Target, a nucleic acid binding OB-fold protein (tRNA/helicase type) from Thermoproteota: MSESVTKIINLKPGMENINTAVRVLEALGTRTIDTKAGTRTLGEYIVGDDTGRVKLVVWGSKAGSLASGDVVEIRNAWVTVFKGEVQLNAGKNSSIEKLSDDAVPPADAIPDESPKAEGGAMPPRRPRSGGRFGGRGRGRGYR

Starting binder, an antibody Fv with heavy chain (H:) and light chain (L:), each numbered sequentially: VH: QVQLQQPGSELVRPGASVKLSCKASGYTNRLYFFHWVKQRPGQGLEWIGNIDYNEGTTNYNEKFKRKATLTVDTSSNTAYMELSSLTSEDSAVYFCTVGWGEYWGQGTSVTVSS VL: DVVMTQTPLSLPVSLGDQASISCRSSQSVLSSNGNTLLHWYLQKPGQSPKLLIYKVSNRNSGVPDRFSGSGSGTDFTLKISRVEAEDLGVYFCSQNLQNIYTFGGGTKLEIK

Predicted complex (target, then binder):
């Protein structure tokens, strides 16, 4: 099988089987959410590559396995939309493997651009130190 | 729409094991917990345990830890419960359900008879 | 372990009556997310349970508005404003903290 790397700015709703290389820019913590499907554990992060930034949600046992500054390859990820924003997801069947630090630009060189929920991406802009896609820590809308 | 399909009945001998199935169809979200619930005739509902559909991790009611074993086969969207060392106390209807019980199977009636 | 206690065990009614069923938990069923994970089900004879009310007071899809749930802390109530024949059966409450179920013992709603 071909193992293509997907750039963050090109993430679109409904994409599956995504392989991407990212730097963890911010670890937003772990939490649980209560849904009709049950109480689920997730970890939230801001990650990026040379094209932009996106929220990463890590479900289940791997929640909390990443720290700010980590450079990783994520395989078999998928894209959802939450509150109108694209987010990248990893779960049990995803792999998260460490890469060399130079595989992804440093945080201050990563553009402050995000993929669009309606299939479009903004042109890259100069990166911002400490940028954040934060939601509040309460778990709603993961149905 | 989600449906949980269970076989209607099983007749088994004391001391044997039985493996019950719960097949989900119409299911588009794979983040559900499957739960198994026992009901003896004329009695209430007793939670046996759950299994995380995606992670495969389990939690058991302590009463059933040595009685029941829960598994999932994600390729067929089927949850399983194996009951071992059957006695007449295991004669009951066994339901599967998901999450907070939005969907329930019709139940499998297990009769343990010598 | 959370123990769920329902009263009454049996509730005889006439059609059109209001019915009220109590459920008490031995400890809080408030999740770390601020949700009170207390749910109500109806099991009609020969059928599986069906979800009526989730998180104390939210009616599940298709449940008539004559069903209402209320409560706080450890004390919860299911009300049926005008009992119809289709409402007869056994009512259960449950808690579901951390995906662990405990069920109440049930309340049989029946015609007197």
């Amino acid at each position: 099988m071909s193992e293509s790397v997907t750039k963050i700015i090109n993430l679109k709703p409904g994409m599956e089987n995504i392989n991407t290389a990212v730097r963890v820019l911010e670890a937003l913590g772990t939490r649980t959410i209560d849904t009709k499907a049950g109480t689920r554990t997730l970890g939230e992060y801001i990650v990026g590559d040379d094209t932009g930034r996106v929220k990463l949600v890590v479900w289940g046992s791997k929640a909390g396995s990443l720290a700010s500054g980590d450079v990783v390859e994520i395989r078999n990820a998928w894209v959802t939309v939450f509150k109108g924003e694209v987010q990248l997801n990893a779960g049990k069947n995803s792999s998260i493997e460490k890469l060399s630090d130079d595989a992804v630009p440093p945080a201050d060189a990563i553009p402050d651009e995000s993929p669009k929920a309606e299939g479009g991406a903004m042109p890259p802009r100069r990166p911002r130190s400490g940028g954040r896609f934060g939601g509040r820590g309460r778990g709603r809308g993961y149905r | 729409q989600v449906q949980l399909q269970q076989p209607g009945s099983e007749l088994v001998r004391p001391g044997a094991s039985v493996k019950l199935s719960c097949k989900a169809s119409g299911y588009t979200n794979r983040l559900y917990f499957f739960h198994w619930v026992k009901q003896r005739p004329g009695q209430g509902l007793e939670w046996i345990g759950n299994i995380d559909y995606n992670e495969g991790t389990t939690n058991y009611n302590e009463k059933f830890k040595r009685k029941a074993t829960l598994t999932v086969d994600t390729s067929s969207n089927t949850a399983y419960m194996e009951l071992s060392s059957l006695t007449s106390e295991d004669s009951a209807v066994y339901f599967c359900t998901v999450g907070w019980g939005e969907y329930w199977g019709q139940g499998t009636s297990v009769t343990v008879s010598s | 372990d959370v123990v769920m206690t329902q009263t009454p065990l049996s509730l005889p009614v006439s059609l059109g009556d209001q019915a009220s069923i109590s459920c008490r938990s031995s400890q809080s069923v408030l999740s770390s997310n601020g949700n009170t994970l207390l749910h109500w089900y109806l099991q009609k004879p020969g059928q599986s349970p069906k979800l009526l009310i989730y998180k104390v007071s939210n009616r599940n899809s298709g449940v008539p508005d004559r069903f209402s749930g209320s409560g706080s802390g450890t004390d919860f109530t299911l009300k049926i404003s005008r009992v119809e024949a289709e409402d007869l059966g056994v009512y259960f409450c449950s808690q579901n903290l951390q995906n662990i179920y405990t069920f109440g013992g049930g309340t049989k709603l029946e015609i007197k």

Every structure and every binding outcome described here was computed, not measured.

## Step 1: L:N99K

The mutation L:N99K fell in CDR-L3. In the parent, the side chain of L:Asn99 hydrogen-bonded to the backbone of the target's Thr39 and also packed against that residue. Lys is longer and positively charged.

Given L:N99K, the binder was predicted to bind the target much worse, so the parent stayed as it was. The model could not place the new Lys with confidence. A likely reason is that a long, charged side chain was a poor substitute for a compact, polar one beside Thr39.

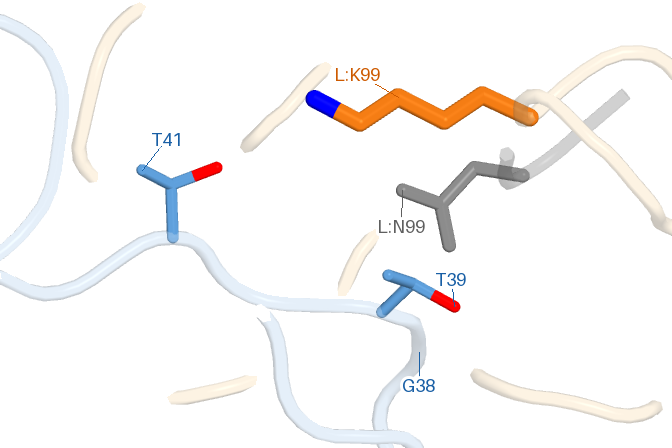
L:N99K near target residues Gly38, Thr39 and Thr41, with the old side chain in gray, the new one in orange, target residues in blue, and the variant laid onto the earlier pose. Throughout, dashed lines are the polar contacts of just the one model drawn; a bond that most other predictions lack is treated as absent in the text.

## Step 2: H:E102A

H:Glu102, in CDR-H3, formed a salt bridge with the target's Lys36. The mutation H:E102A replaced its acidic side chain with a single methyl group.

Following H:E102A, the binder was predicted to bind more weakly, and the parent was kept. No reliable position emerged for Ala102. Whatever its exact placement, Ala has no charge to offer Lys36, which probably accounts for the loss.

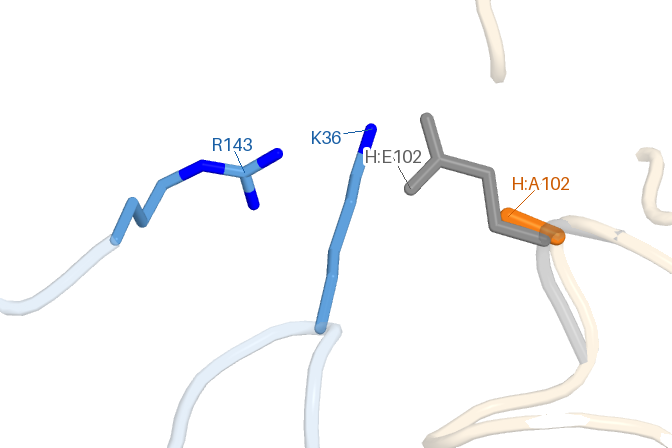
H:E102A near target residues Lys36 and Arg143, with the variant laid onto the earlier pose.

## Step 3: H:N29F and H:Y32F

Two CDR-H1 mutations were made together. H:Asn29 had no lasting contact with the target, while H:Tyr32 packed against the target's Ala37. H:N29F exchanged a polar side chain for an aromatic one; H:Y32F removed only a hydroxyl group.

The predicted binding verdict for the pair was improved, and both mutations were carried into the new parent. Phe29 still made no steady contact, and Phe32 kept the packing on Ala37. The pose shifted, however: H:Arg30 now packed on the target's Trp78, and the backbone of H:Glu55 hydrogen-bonded to Lys92, while L:Asn33 lost a hydrogen bond to Thr32. The benefit may therefore have been indirect, and the pair does not show which mutation supplied it.

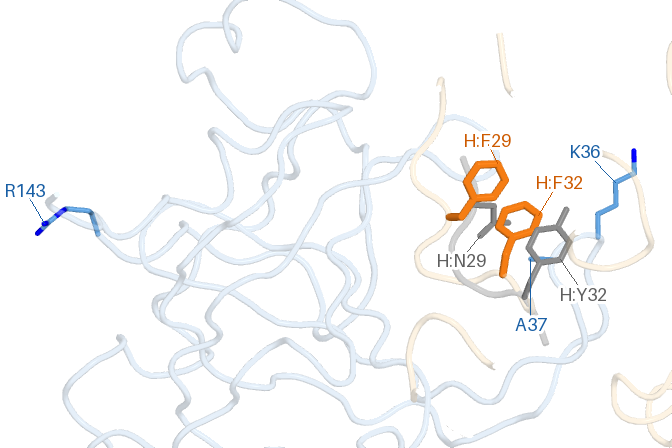
H:N29F and H:Y32F near target residues Lys36, Ala37 and Arg143.

## Step 4: H:G99A

H:Gly99, in CDR-H3, lay only lightly against the target's Lys36, Ala37 and Gly38. The mutation H:G99A added one methyl group next to H:Trp100.

With H:G99A made, predicted binding to the target went down sharply, and the parent was retained. Ala99 did pack on Lys36, but the pose moved. H:Glu55 lost its packing on Gly60, H:Trp100 lost its backbone-to-backbone hydrogen bond with Lys36, and L:Asn60 lost its hydrogen bond to Lys36. Even a small side chain was probably too large here.

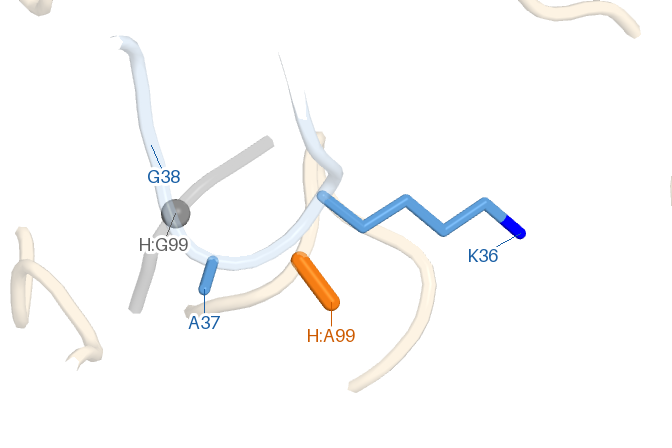
H:G99A near target residues Lys36, Ala37 and Gly38.

## Step 5: H:R30K and H:W100Q

H:Arg30, in CDR-H1, formed a salt bridge with the target's Glu16 and packed on Trp78. H:Trp100, in CDR-H3, packed on Asp34, Thr35 and Lys36, with its side chain hydrogen-bonded to the backbone of Thr35 and its own backbone bonded to that of Lys36. H:R30K kept the positive charge; H:W100Q replaced a large aromatic ring with a smaller polar chain.

Given both mutations, the binder was predicted to bind the target much worse, and neither was kept. Neither new side chain could be placed with confidence. Loss of the broad Trp surface is a plausible cause, but the pair alone cannot divide the blame.

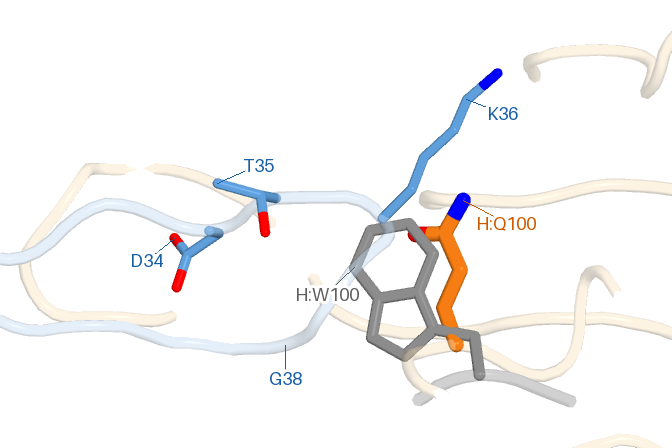
H:W100Q near target residues Asp34, Thr35, Lys36 and Gly38.

## Step 6: H:W100T

H:W100T changed the same CDR-H3 Trp by itself, with its contacts to Asp34, Thr35 and Lys36 intact in the parent. Thr is small and has no aromatic ring.

Following H:W100T, the binder was predicted to bind the target far more weakly, and the parent did not change. The model again gave no dependable placement. Here the loss belonged to position 100 alone, and it suggests that the large aromatic surface mattered.

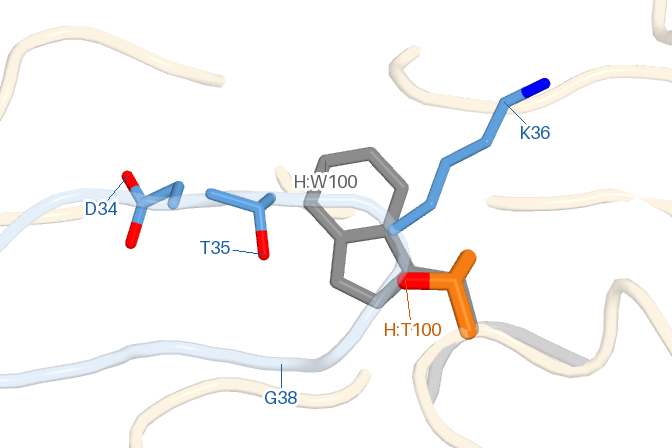
H:W100T near target residues Asp34, Thr35, Lys36 and Gly38, with the variant laid onto the earlier pose.

## Step 7: H:E55N

H:Glu55, in CDR-H2, packed on the target's Gly60, Ser61 and Lys92. Its side chain hydrogen-bonded to Ser61, including that residue's backbone, and its own backbone hydrogen-bonded to Lys92. H:E55N substituted a shorter, uncharged polar residue.

The predicted binding verdict for H:E55N was much worsened, and the parent kept its Glu. Asn55 had no trustworthy modelled position. Its shorter side chain and missing charge probably made it a weak replacement.

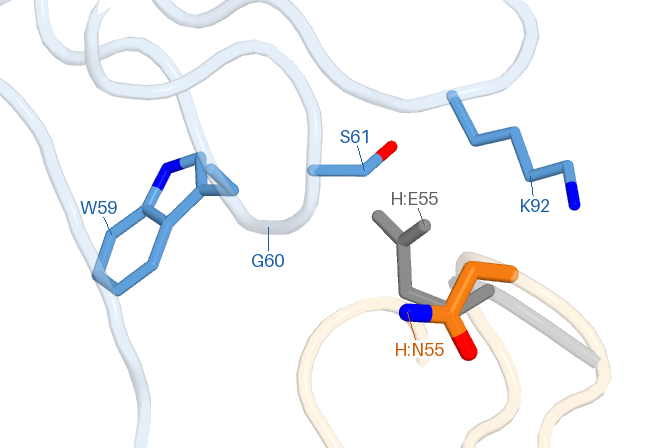
H:E55N near target residues Trp59, Gly60, Ser61 and Lys92, with the variant laid onto the earlier pose.

## Step 8: H:G56E

H:Gly56, the neighbor of H:Glu55 in CDR-H2, had no steady contact with the target. The mutation H:G56E introduced an acidic side chain.

With H:G56E made, predicted binding to the target went up, and the mutation joined the parent. The pose shifted, yet Glu56 only grazed Lys92. Attraction between opposite charges may have helped, though so slight a contact does not fully explain the gain.

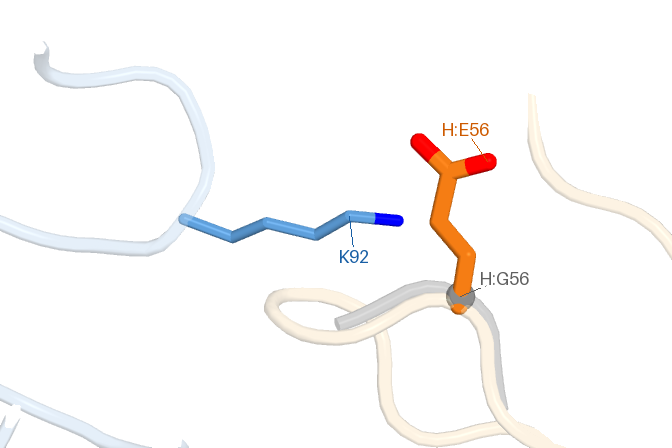
H:G56E near target residue Lys92, with the old binder laid onto the new pose.

## Step 9: L:N35F

L:Asn35, in CDR-L1, hydrogen-bonded to the target's Asp34 and packed against it. L:N35F replaced this polar side chain with a bulky aromatic one.

Given L:N35F, the binder was predicted to bind the target much worse, and the parent was left unchanged. Phe35 still packed on Asp34, but the hydrogen bond was gone and the pose had shifted. A nonpolar ring was probably a poor partner for the charged Asp34.

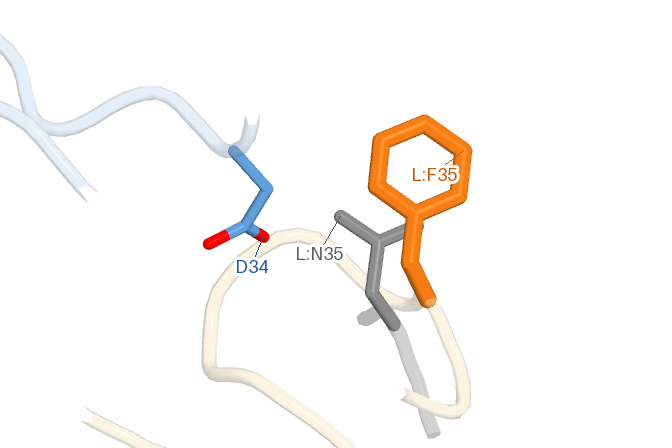
L:N35F near target residue Asp34.

## Step 10: H:E102N and L:Y54Q

Two mutations came together around the target's Lys36. H:Glu102 formed a salt bridge with it, and L:Tyr54, a framework residue, packed on it. H:E102N removed the negative charge but kept some polarity; L:Y54Q removed an aromatic ring.

Following this pair, the binder was predicted to bind the target far more weakly, so the parent stood. Neither replacement was placed reliably. Losing the charge opposite Lys36 would fit both this result and that of H:E102A, but the share due to L:Y54Q remains unknown.

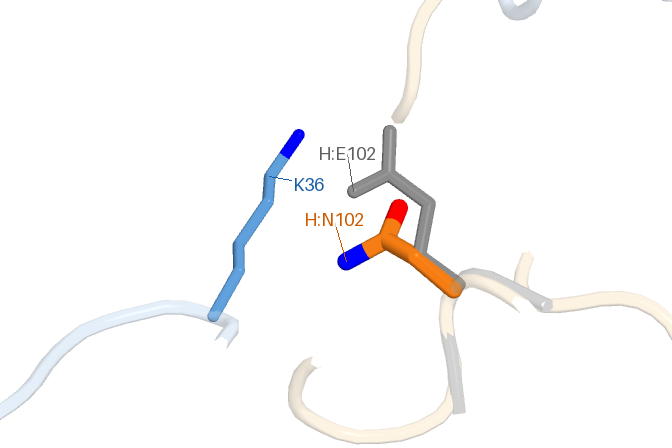
H:E102N near target residue Lys36, with the variant laid onto the earlier pose.

## Step 11: H:L31F and H:F32L

This pair swapped the order of two neighboring CDR-H1 residues. H:Leu31 packed on the target's Trp59, and H:Phe32 packed on Ala37. Both positions remained nonpolar after H:L31F and H:F32L.

The predicted binding verdict for the swap was much worsened, and the parent kept Leu31 and Phe32. In the shifted pose, Phe31 had only a light contact with Ala37, while Leu32 packed on Ala37. L:Asn33 gained a hydrogen bond to Thr32. Loss of the packing on Trp59 may have contributed, but the two mutations were not separated.

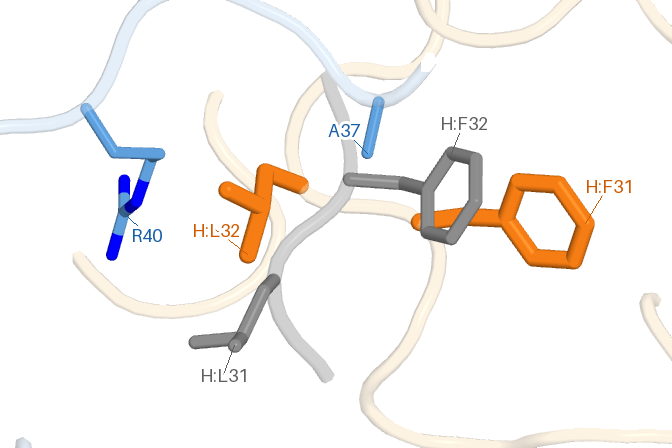
H:L31F and H:F32L near target residues Ala37 and Arg40, with the old binder laid onto the new pose.

## Step 12: H:N54L

The side chain of H:Asn54, in CDR-H2, hydrogen-bonded to the backbone of the target's Lys92. H:N54L exchanged this polar group for a nonpolar one.

With H:N54L made, predicted binding to the target went up, and Leu54 entered the parent. The pose shifted, and Leu54 packed on Arg40 and Trp59. Nonpolar contact with the Trp probably outweighed the lost hydrogen bond.

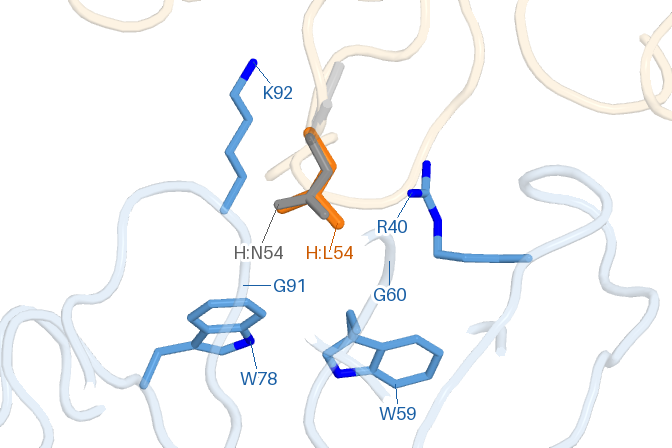
H:N54L near target residues Arg40, Trp59, Gly60, Trp78, Gly91 and Lys92.

## Step 13: H:E55T

H:Glu55 still packed on the target's Gly60, Ser61 and Lys92, with its hydrogen bonds to Ser61 and Lys92 in place. H:E55T offered a short side chain with a hydroxyl group.

Given H:E55T, the binder was predicted to bind the target much worse, and the parent was not altered. Thr55 made only a faint contact with Lys92, although H:Leu31 gained packing on Arg40. As with Asn, the replacement was probably too short, and it lacked the charge.

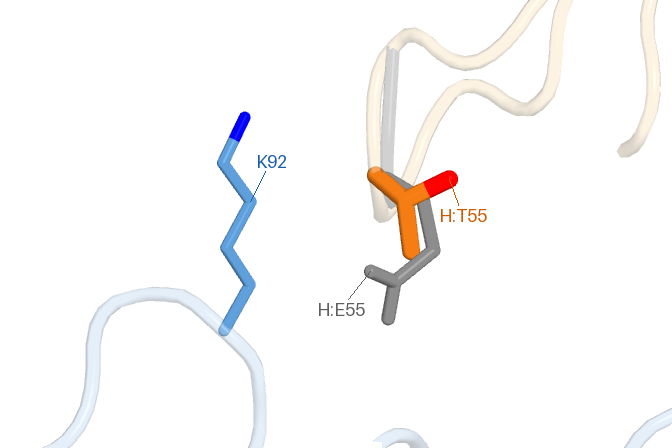
H:E55T near target residue Lys92, with the old binder laid onto the new pose.

## Step 14: H:Y53H

H:Tyr53, in CDR-H2, had no steady contact with the target. H:Y53H put a smaller aromatic ring in its place.

Following H:Y53H, the binder was predicted to bind the target about as strongly as before, and the parent retained Tyr53. His53 made no steady contact either, though the pose shifted. A side chain that does not touch the target would be expected to matter little.

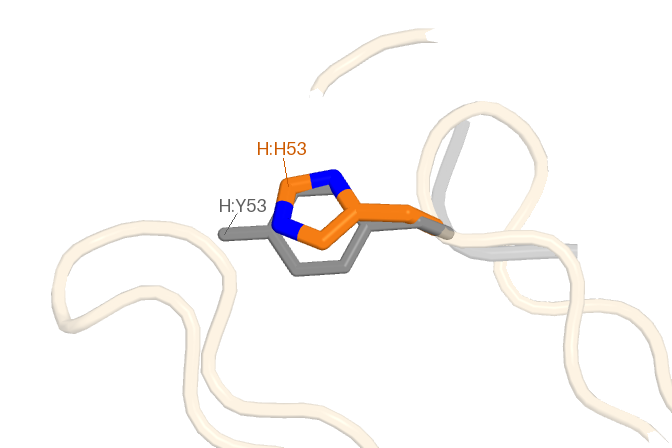
H:Y53H, with no target residue close enough to be drawn.

## Step 15: H:R30K

H:R30K was now made alone. In the parent, H:Arg30 held its salt bridge with the target's Glu16 and packed on Trp78.

The predicted binding verdict for H:R30K was worsened, and Arg30 stayed in the parent. Lys30 kept the packing on Trp78 but lost the salt bridge with Glu16, the likely source of the decline. A positive charge by itself was evidently not enough in the model.

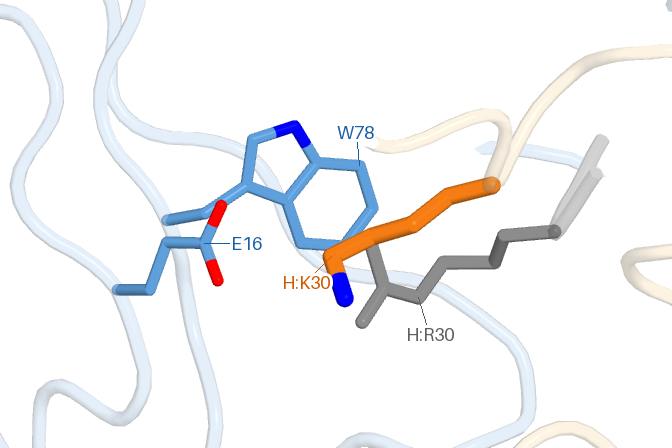
H:R30K near target residues Glu16 and Trp78.

## Step 16: L:N33L and L:N60D

L:Asn33, in CDR-L1, hydrogen-bonded through its side chain to the backbone of the target's Thr32 and to Asp34, on which it also packed. L:Asn60, in CDR-L2, made slight contact with Lys36. L:N33L brought in a nonpolar side chain, and L:N60D an acidic one.

With both mutations made, predicted binding to the target went down, and neither was carried forward. Leu33 packed on Thr32, Ile33 and Asp34 without the hydrogen bonds. Asp60 formed a salt bridge with Lys36, and H:Glu102 packed on Lys36 in the shifted pose. The lost hydrogen bonds may have outweighed the new salt bridge, but the pair leaves this unproven.

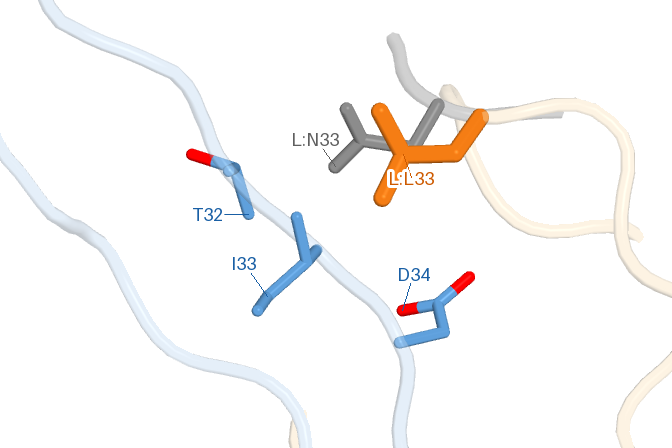
L:N33L near target residues Thr32, Ile33 and Asp34.

The best design was therefore the parent formed at step 12, carrying H:N29F, H:Y32F, H:N54L and H:G56E. It was predicted to bind far better than the starting binder.

Final binder: VH: QVQLQQPGSELVRPGASVKLSCKASGYTFRLFFFHWVKQRPGQGLEWIGNIDYLEETTNYNEKFKRKATLTVDTSSNTAYMELSSLTSEDSAVYFCTVGWGEYWGQGTSVTVSS VL: DVVMTQTPLSLPVSLGDQASISCRSSQSVLSSNGNTLLHWYLQKPGQSPKLLIYKVSNRNSGVPDRFSGSGSGTDFTLKISRVEAEDLGVYFCSQNLQNIYTFGGGTKLEIK

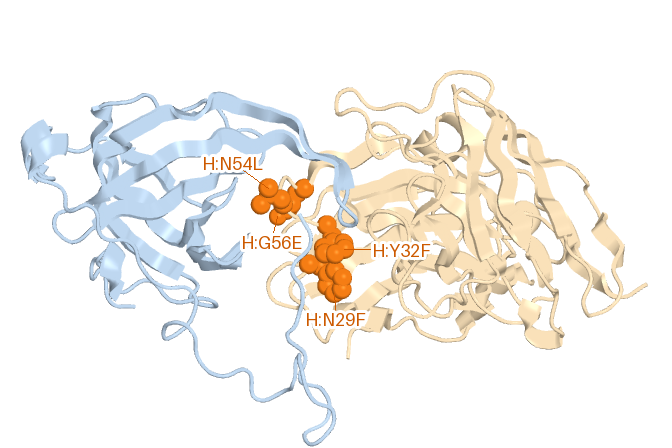
The whole final complex, with the target in pale blue, the binder in pale orange, and the side chains that differ from the start shown as orange spheres.

## What this target wants from a binder

The predictions favor a large aromatic residue at H:100, where Trp covers Asp34, Thr35 and Lys36, with Gly beside it at H:99. They favor acidic residues at H:102, facing Lys36, and at H:55, where Glu reaches Ser61 and Lys92; the shorter, uncharged Asn and Thr both did much worse at H:55. At H:30 they favor Arg, which pairs with Glu16 and packs on Trp78.

Nonpolar contact helps in the right place: Leu at H:54 packs on Arg40 and Trp59. Glu at H:56 is also favored, though its contacts explain little. Phe at H:29 and H:32 helped as a pair, so their separate contributions are unknown. Leu31 followed by Phe32 was preferred to the reverse order.

On the light chain, the predictions favor small polar side chains: Asn at L:35 for Asp34 and Asn at L:99 for Thr39. Asn at L:33 probably belongs with them, but it was tested only alongside another mutation, as was Tyr at L:54.

The changes to avoid are those that shorten or neutralize the acidic residues at H:55 and H:102, shrink the Trp at H:100, add bulk at H:99, or replace the Asn at L:35 with a bulky nonpolar residue or the one at L:99 with a long charged one. H:53, which makes no steady contact, appears more tolerant.